# Substitutions in a minibinder for a PITH domain

How can a small protein grip a surface that mixes exposed strand backbone, hydrophobic side chains and positive charges? Each polar group it buries gives up water and needs a new partner, while its nonpolar groups must fit the space available. The target posing this problem is a PITH domain-containing protein from Chytriomycetaceae, possibly a single domain of it.

Target sequence: MLLKSGTHNATVSRPARKINPSKSTRQIECLNQSDDHTVASIFGTDAKQFLESDVDEQIILVIPFNQVVKLHSLIISGPKDKAPKSIKTYINRATTLSFEEGESIEPIEVIDLSAVYIAEGDLVSATVPLRFVKYQSVSSITLFVGQNLGREETTVINRLALFGSPVEVTKNLAELKKDEHQH

Starting 94-residue minibinder: MSLLEELKAKYSADEALDILAQLLLEAIEKYIDDVEKIKEKFEEYAKFMIEIAKENDMELFVIGKFTDGDGENWRVPILYELDGREAARFYKVN

Modelled complex:
Amino acid sequence: MLLKSGTHNATVSRPARKINPSKSTRQIECLNQSDDHTVASIFGTDAKQFLESDVDEQIILVIPFNQVVKLHSLIISGPKDKAPKSIKTYINRATTLSFEEGESIEPIEVIDLSAVYIAEGDLVSATVPLRFVKYQSVSSITLFVGQNLGREETTVINRLALFGSPVEVTKNLAELKKDEHQH
Amino acid sequence: MSLLEELKAKYSADEALDILAQLLLEAIEKYIDDVEKIKEKFEEYAKFMIEIAKENDMELFVIGKFTDGDGENWRVPILYELDGREAARFYKVN
Repeated sequence: MLLKSGTHNATVSRPARKINPSKSTRQIECLNQSDDHTVASIFGTDAKQFLESDVDEQIILVIPFNQVVKLHSLIISGPKDKAPKSIKTYINRATTLSFEEGESIEPIEVIDLSAVYIAEGDLVSATVPLRFVKYQSVSSITLFVGQNLGREETTVINRLALFGSPVEVTKNLAELKKDEHQH
Repeated sequence: MSLLEELKAKYSADEALDILAQLLLEAIEKYIDDVEKIKEKFEEYAKFMIEIAKENDMELFVIGKFTDGDGENWRVPILYELDGREAARFYKVN
């Protein structure tokens, strides 16, 4: 899904689609969300809605998909002082990550958002290309947020969007079985 | 005939979007020492991609990244969502 320069440090992704969280077989989970500002608010279009952490700055998001996907990038937004500073990613976990595990278990990536935020009105927004080779077969992604930009008591996320494509391996297998019957 | 008109006449929407993404990469390679020229090409191709996505009820995400001749790192995302959100941005990161 990446178009790469042969001699320059340049890439352009192939056009990708928004990947929506599953609503039917597994639900989005969020640990340490405020009752008044939950994860349900951050995948929609209203930039004034937000997720806020409850008892401290840490947040764990578990985002399931209704099919296996390839992930290419994400967009994350929040207010300048309370937006996530970094995120750790995990994929395909059978059990929900604990906050202790978020501090100790090796993630797929550690993404430093502080270097890539840009101002967007009253918010900051980061567009993050993921290391694509690491996200080729994702049934769920877990995001661990350990810190925010301003060392504030709570962390706020206004928007999270994920981009990629469905994995076509199962489809190709079914087509291969048809070809075998025809030969 | 303009580039956009030619693409729409000869190619499906998916093919036209792929061609425009490739043209953007080629422009980055060709003008690596002239970031303002890259920006000009980016704005043209992003406009065409978004127009094609809108006309075909398609969501679109494209992200380019490159390091210019002075060592500055650039991000150039293009976004269109069916709820009407769109963006084409050209900015440095560090």

The binder's first strand pairs with the target's backbone between N9 and A16, its second helix lies over target V12 and P15, and its other strands reach target I75, E120, R159 and F163. All structures and binding effects here are computed, not measured. Each candidate is made from, and compared with, the best design so far, and only improvements are carried forward.

## Y91→Q

Binder Y91, in the third strand, rests against target I118. Does Y91→Q improve or worsen binding?

Prediction: It worsens it. The complex cannot be modelled reliably, so any reason is tentative, but glutamine may cover isoleucine less well than a ring does.

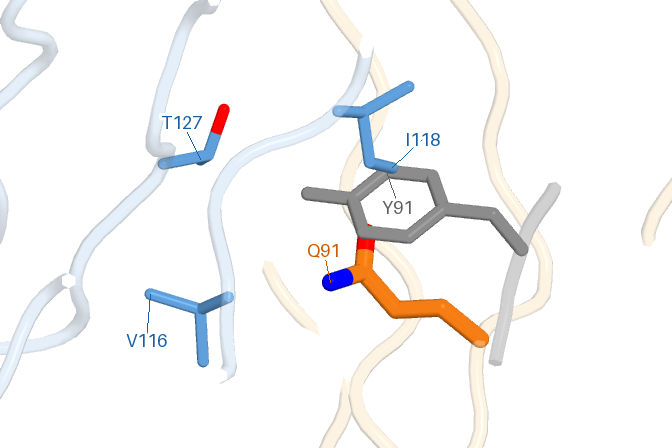
Y91→Q near target V116, I118 and T127, with the old side chain gray, the new one orange and target residues blue. Here and below, any dashes link polar atoms that lie close in one sampled model; the text counts only contacts that most of the models share.

## L79→K

Binder L79, in the second strand, contacts target I75 and F163. Does the L79→K candidate bind better or worse?

Prediction: Worse, with no dependable binding arrangement. A charged amine is probably a poor match for these hydrophobic partners.

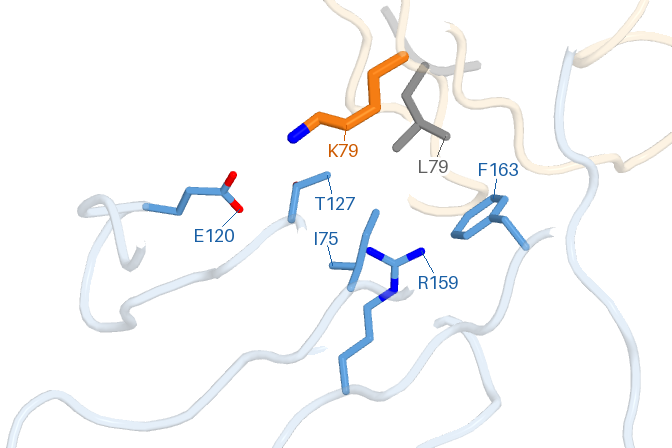
L79→K among target I75, E120, T127, R159 and F163.

## P77→S

Binder P77, also in the second strand, grazes target T127. Would the P77→S candidate bind less well?

Prediction: No, it would bind better, and S77 is carried forward. Serine makes no lasting target contact, and binder T67 loses its backbone hydrogen bond with target N9. The benefit may be internal, since serine restores the backbone NH that proline denies a strand.

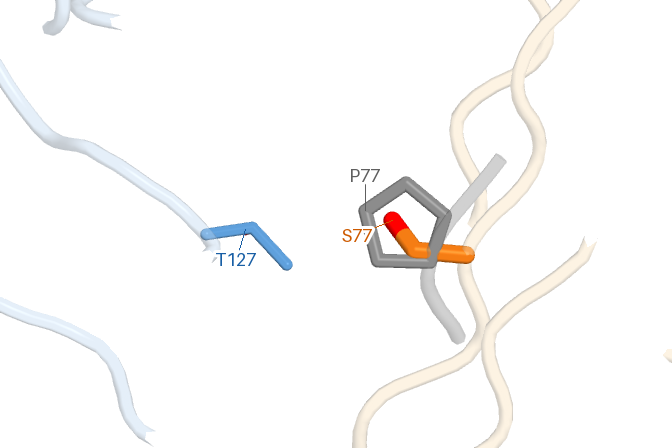
P77→S beside target T127.

## L25→F

Binder L25, in the second helix, lies against target L3, K4, A10, T11 and V12. Does L25→F weaken the interaction?

Prediction: No, it is essentially unaffected, and L25 stays. The ring trades target T11 for S5, while binder K65 picks up contact with T11. Either hydrophobic side chain seems to cover this patch adequately.

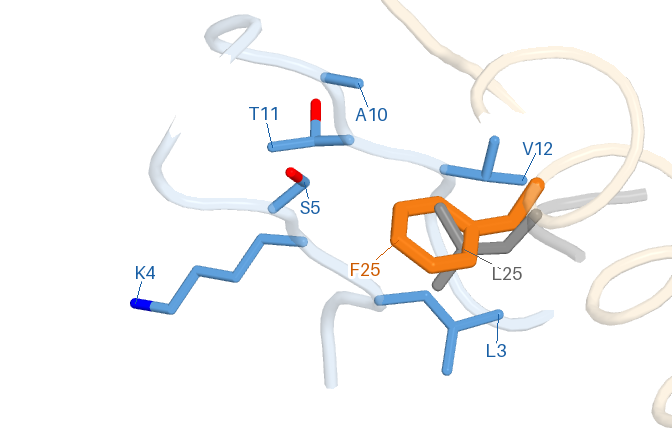
L25→F with target L3, K4, S5, A10, T11 and V12.

## E59→Y

Binder E59, in the loop before the first strand, touches target K18. Is E59→Y deleterious to binding?

Prediction: Yes, severely, and the binder's placement becomes uncertain. A bulky neutral ring may suit the neighbourhood of target R17 and K18 poorly compared with an acid.

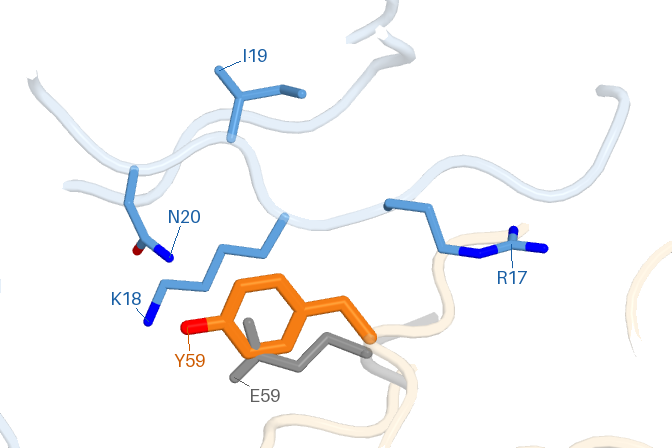
E59→Y, laid onto the earlier design's pose, near target R17, K18, I19 and N20.

## L17→I, Q22→Y and R85→Q

In the binder's second helix, L17 touches target P15 and Q22 touches target L3. Binder R85, in the third strand, contacts target R159 and shares the charge of that residue and nearby K18. Do L17→I, Q22→Y and R85→Q together improve or worsen binding?

Prediction: Neither; the set looks neutral and is not kept. I17 still meets P15, Y22 finds no lasting partner, and Q85 replaces like-charge proximity with a hydrogen bond to R159. Gains and losses could be cancelling.

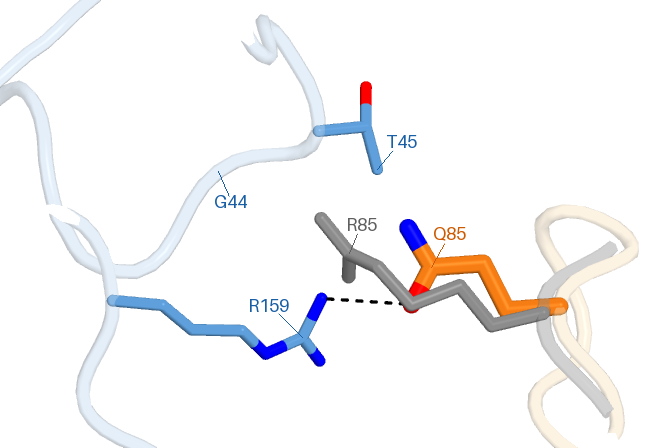
R85→Q near target G44, T45 and R159.

## F61→W

Binder F61, in the first strand, pairs its backbone with target A16 and sets its ring against target S73, I75, T127 and F163. Does the F61→W candidate bind better or worse?

Prediction: Far worse, and no trustworthy complex emerges. The larger indole may crowd this site and disturb the strand pairing.

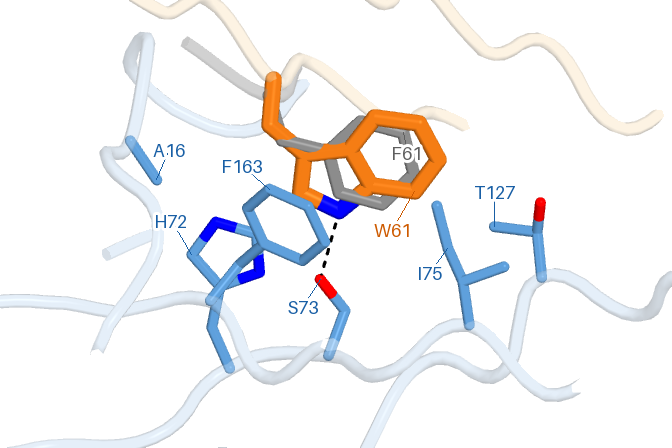
F61→W among target A16, H72, S73, I75, T127 and F163.

## Q22→M

Binder Q22 reaches from the second helix to target L3. Would the Q22→M candidate bind less well?

Prediction: Yes, less well. Methionine still touches L3, so the contacts leave the decline unexplained.

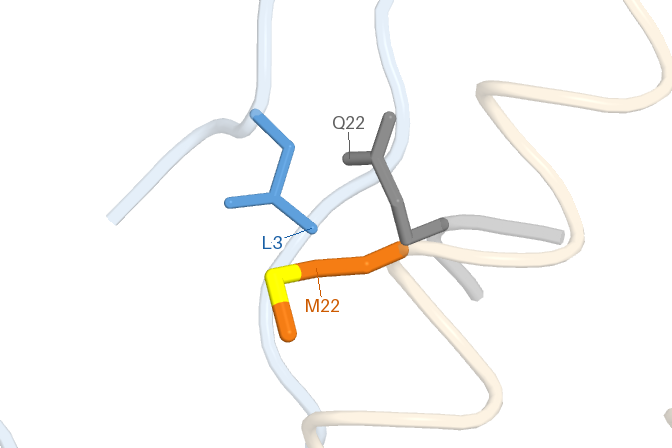
Q22→M beside target L3.

## D83→N

Binder D83, in the loop between the second and third strands, contacts target T45. Does D83→N weaken the interaction?

Prediction: Yes, it weakens it, although N83 keeps that contact. The lost charge may matter near this basic surface, or aspartate may help shape the binder's turn.

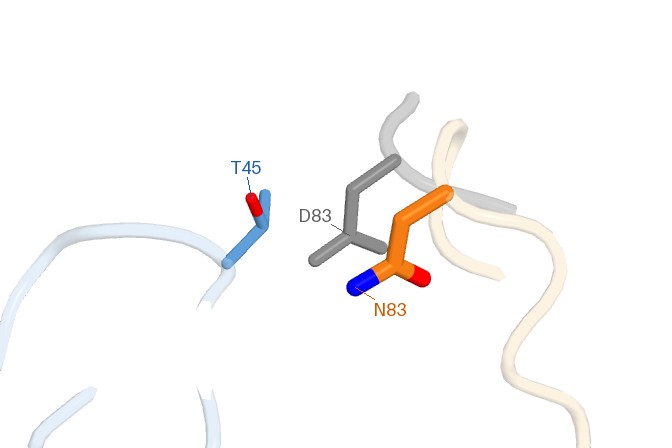
D83→N beside target T45.

## F61→Q

Binder F61 still pairs with target A16 and contacts target S73, I75, T127 and F163. Is F61→Q deleterious to binding?

Prediction: No, it is advantageous, and Q61 is carried forward. Glutamine retains the A16 backbone bond and the F163 contact but gives up the rest. Binder E59 gains a salt bridge with target K18, and binder E81 now touches F163. Given the tryptophan result, a slimmer side chain may let its neighbours settle closer.

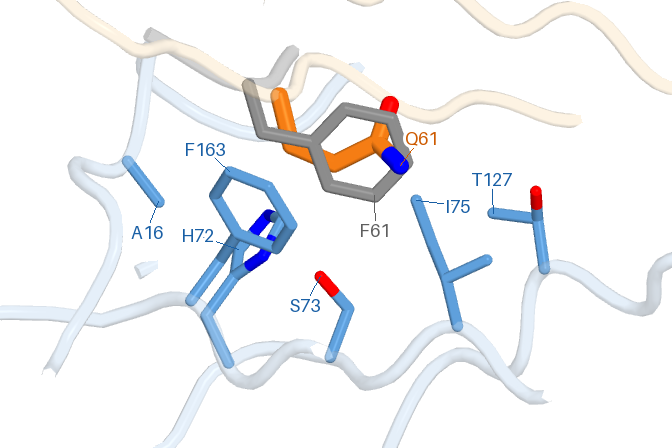
F61→Q among target A16, H72, S73, I75, T127 and F163.

## L17→M, E59→L and L79→N

Binder L17 touches target P15, and binder L79 contacts target I75 and F163. Binder E59 now makes backbone hydrogen bonds with target R17 and K18, plus the K18 salt bridge. Do L17→M, E59→L and L79→N together improve or worsen binding?

Prediction: They worsen it greatly, leaving no reliable pose. Losing the acid at 59 and the leucine at 79 echoes earlier setbacks, but the blame cannot be divided.

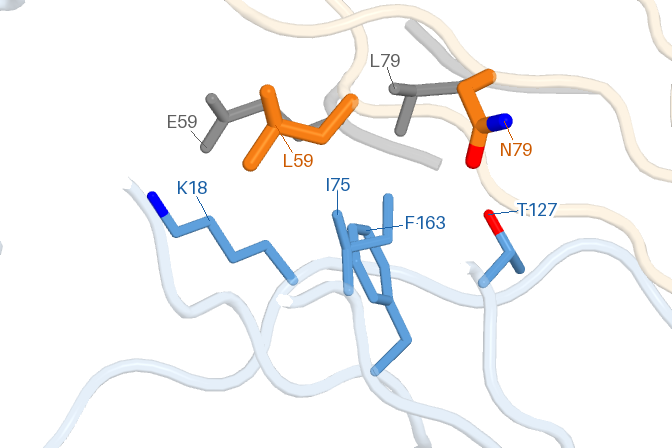
E59→L and L79→N near target K18, I75, T127 and F163.

## F48→D, E59→D and A87→S

Binder F48, in the third helix, and A87, in the third strand, have no persistent target contacts, while binder E59 engages target R17 and K18. With F48→D, E59→D and A87→S, does the candidate bind better or worse?

Prediction: Better, and all three are carried forward. D48 and S87 also lack lasting target partners. D59 touches K18 without the earlier salt bridge or backbone bonds. Binder Q61 gains a hydrogen bond to target S73, and binder I63 loses contact with target H72. A small repositioning may help, but no single substitution can take the credit.

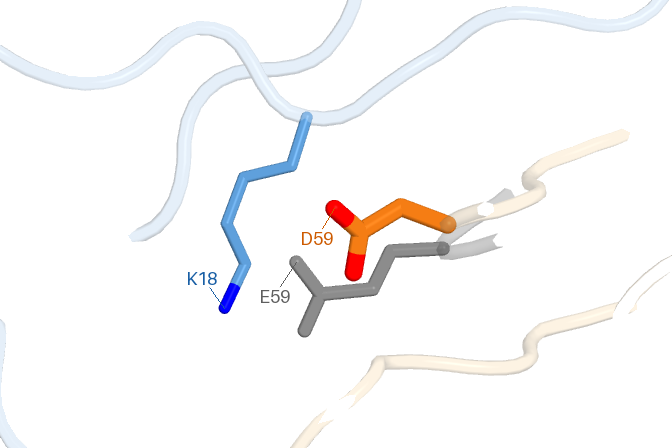
E59→D beside target K18.

## Q61→S

Binder Q61 hydrogen-bonds with target A16 and S73 and touches target F163. Would the Q61→S candidate bind less well?

Prediction: Yes, less well. Serine keeps those contacts and binder I63 regains target H72, but binder R89 loses its salt bridge with target E120. Glutamine may offer the best fit between crowding this site and underfilling it.

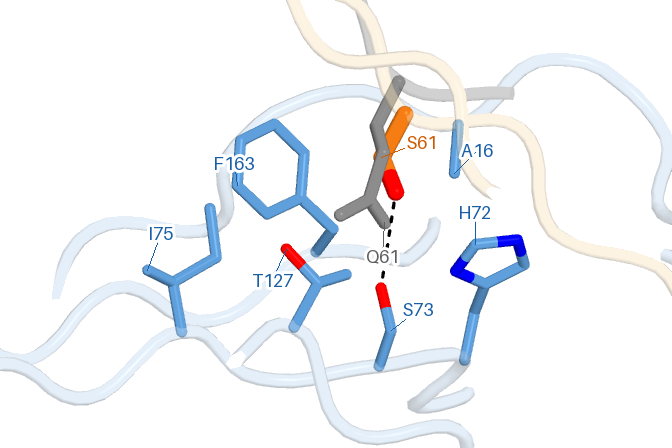
Q61→S among target A16, H72, S73, I75, T127 and F163.

## V62→L

Binder V62, in the first strand, rests against target P15. Does V62→L weaken the interaction?

Prediction: Yes, it weakens it. Leucine meets target V12 instead, and binder M49 comes into contact with P15. Compact, β-branched valine probably suits both the strand and the space better.

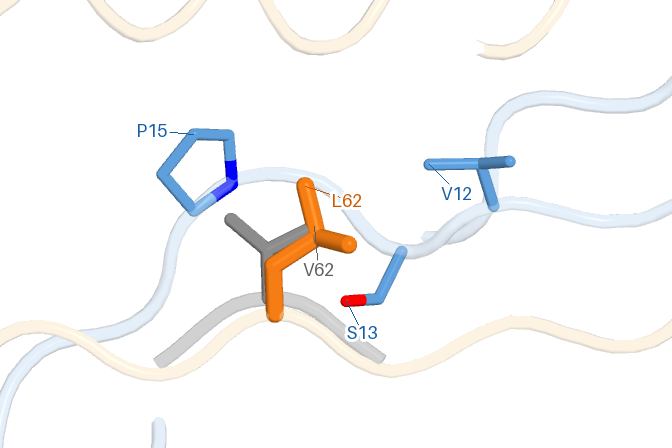
V62→L near target V12, S13 and P15.

## D68→Y

Binder D68, late in the first strand, only brushes target H8. Is D68→Y deleterious to binding?

Prediction: Yes, strongly, and the pose becomes unreliable. So faint a contact cannot explain this; aspartate may instead support the binder's own conformation.

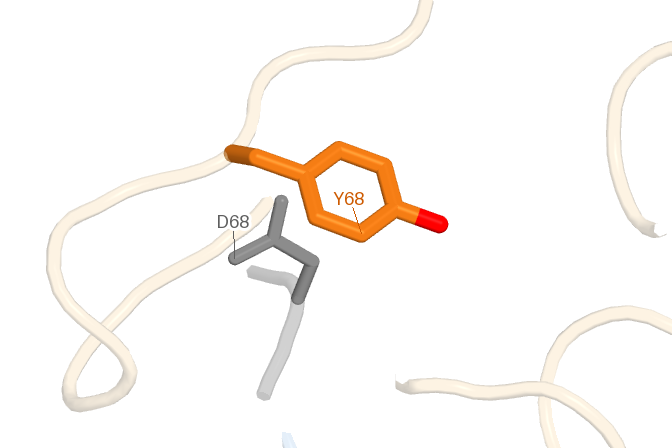
D68→Y, laid onto the earlier design's pose, with no target residue close enough to draw.

## I28→A

Binder I28, in the second helix, lightly touches target A10 and V12. Does I28→A improve or worsen binding?

Prediction: It worsens it. New hydrogen bonds join A28 to target N9 and binder E29 to the backbone of target G6 and T7, and binder L25 reaches target S5. However, binder Q61 loses its bond to target S73. Removing bulk may shift the helix at a cost elsewhere.

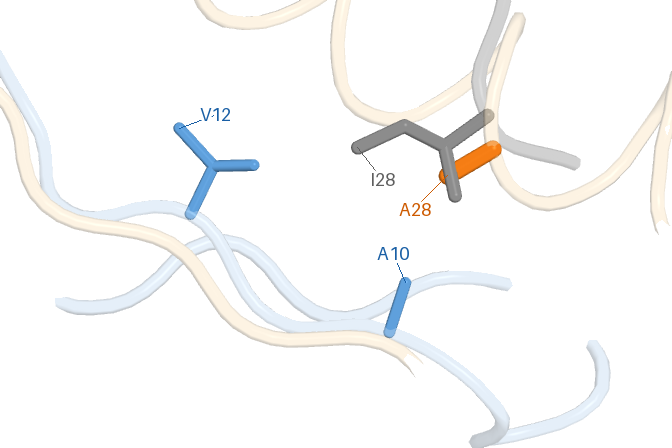
I28→A near target A10 and V12.

## D83→A

Binder D83 still sits in its loop against target T45. Does the D83→A candidate bind better or worse?

Prediction: Worse, though alanine also touches T45. With asparagine faring poorly too, the carboxylate itself appears to matter.

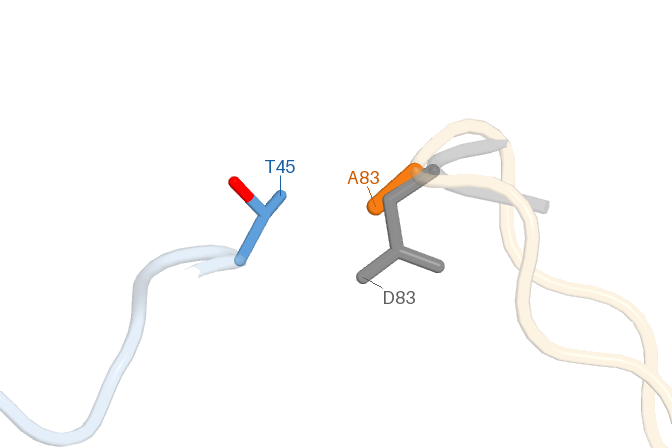
D83→A beside target T45.

## K65→Y

Binder K65, in the first strand, pairs its backbone with target T11. Would the K65→Y candidate bind less well?

Prediction: Yes, less well. That pairing survives, and binder T67 regains its backbone bond with target N9, so the contacts offer no explanation.

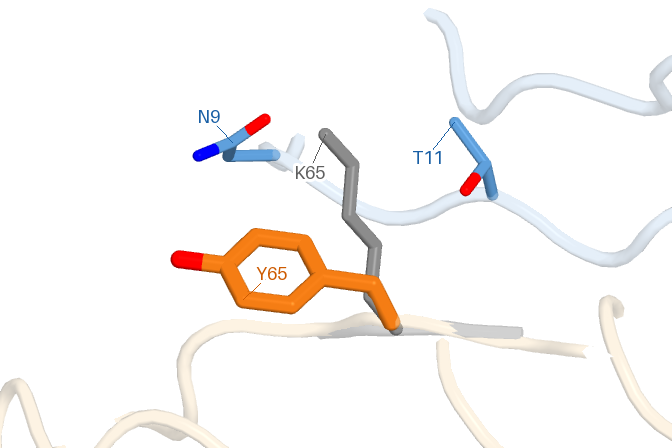
K65→Y near target N9 and T11.

## The resulting design

The best design overall carries F48→D, E59→D, F61→Q, P77→S and A87→S. It is predicted to bind far better than the starting design, with a confidently modelled interface.

Final sequence: MSLLEELKAKYSADEALDILAQLLLEAIEKYIDDVEKIKEKFEEYAKDMIEIAKENDMDLQVIGKFTDGDGENWRVSILYELDGRESARFYKVN

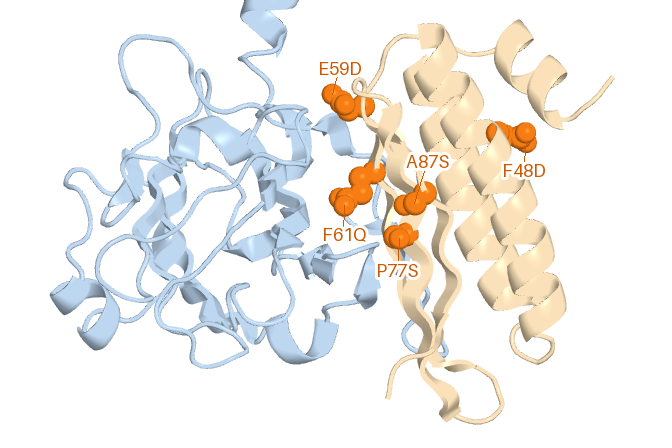
The whole final complex, with the target pale blue, the binder pale orange and side chains that differ from the start as orange spheres.

## What this target wants from a binder

The predictions favor a binder strand whose positions 61, 63, 65 and 67 pair with the backbone of target A16, S13, T11 and H8. Position 61 does best with glutamine, which reaches target S73 and F163. Hydrophobic binder residues cover target P15 (L17, A21, L60 and V62), V12 (L24 and L25), and I75 with F163 (L79). Position 25 accepts phenylalanine too, while 77 prefers serine to proline.

Around this core, the predictions favor an acid at binder 59 near target K18, and the final model has salt bridges from binder D18 to target R14, E81 to target K18 and R159, and R89 to target E120. They also favor keeping binder Q22, I28, K65, D68, D83 and Y91, even where contacts seem modest. They argue against tryptophan or serine at 61, tyrosine at 59, leucine at 62 and lysine at 79. A candidate that gains contacts is not always predicted to bind more tightly.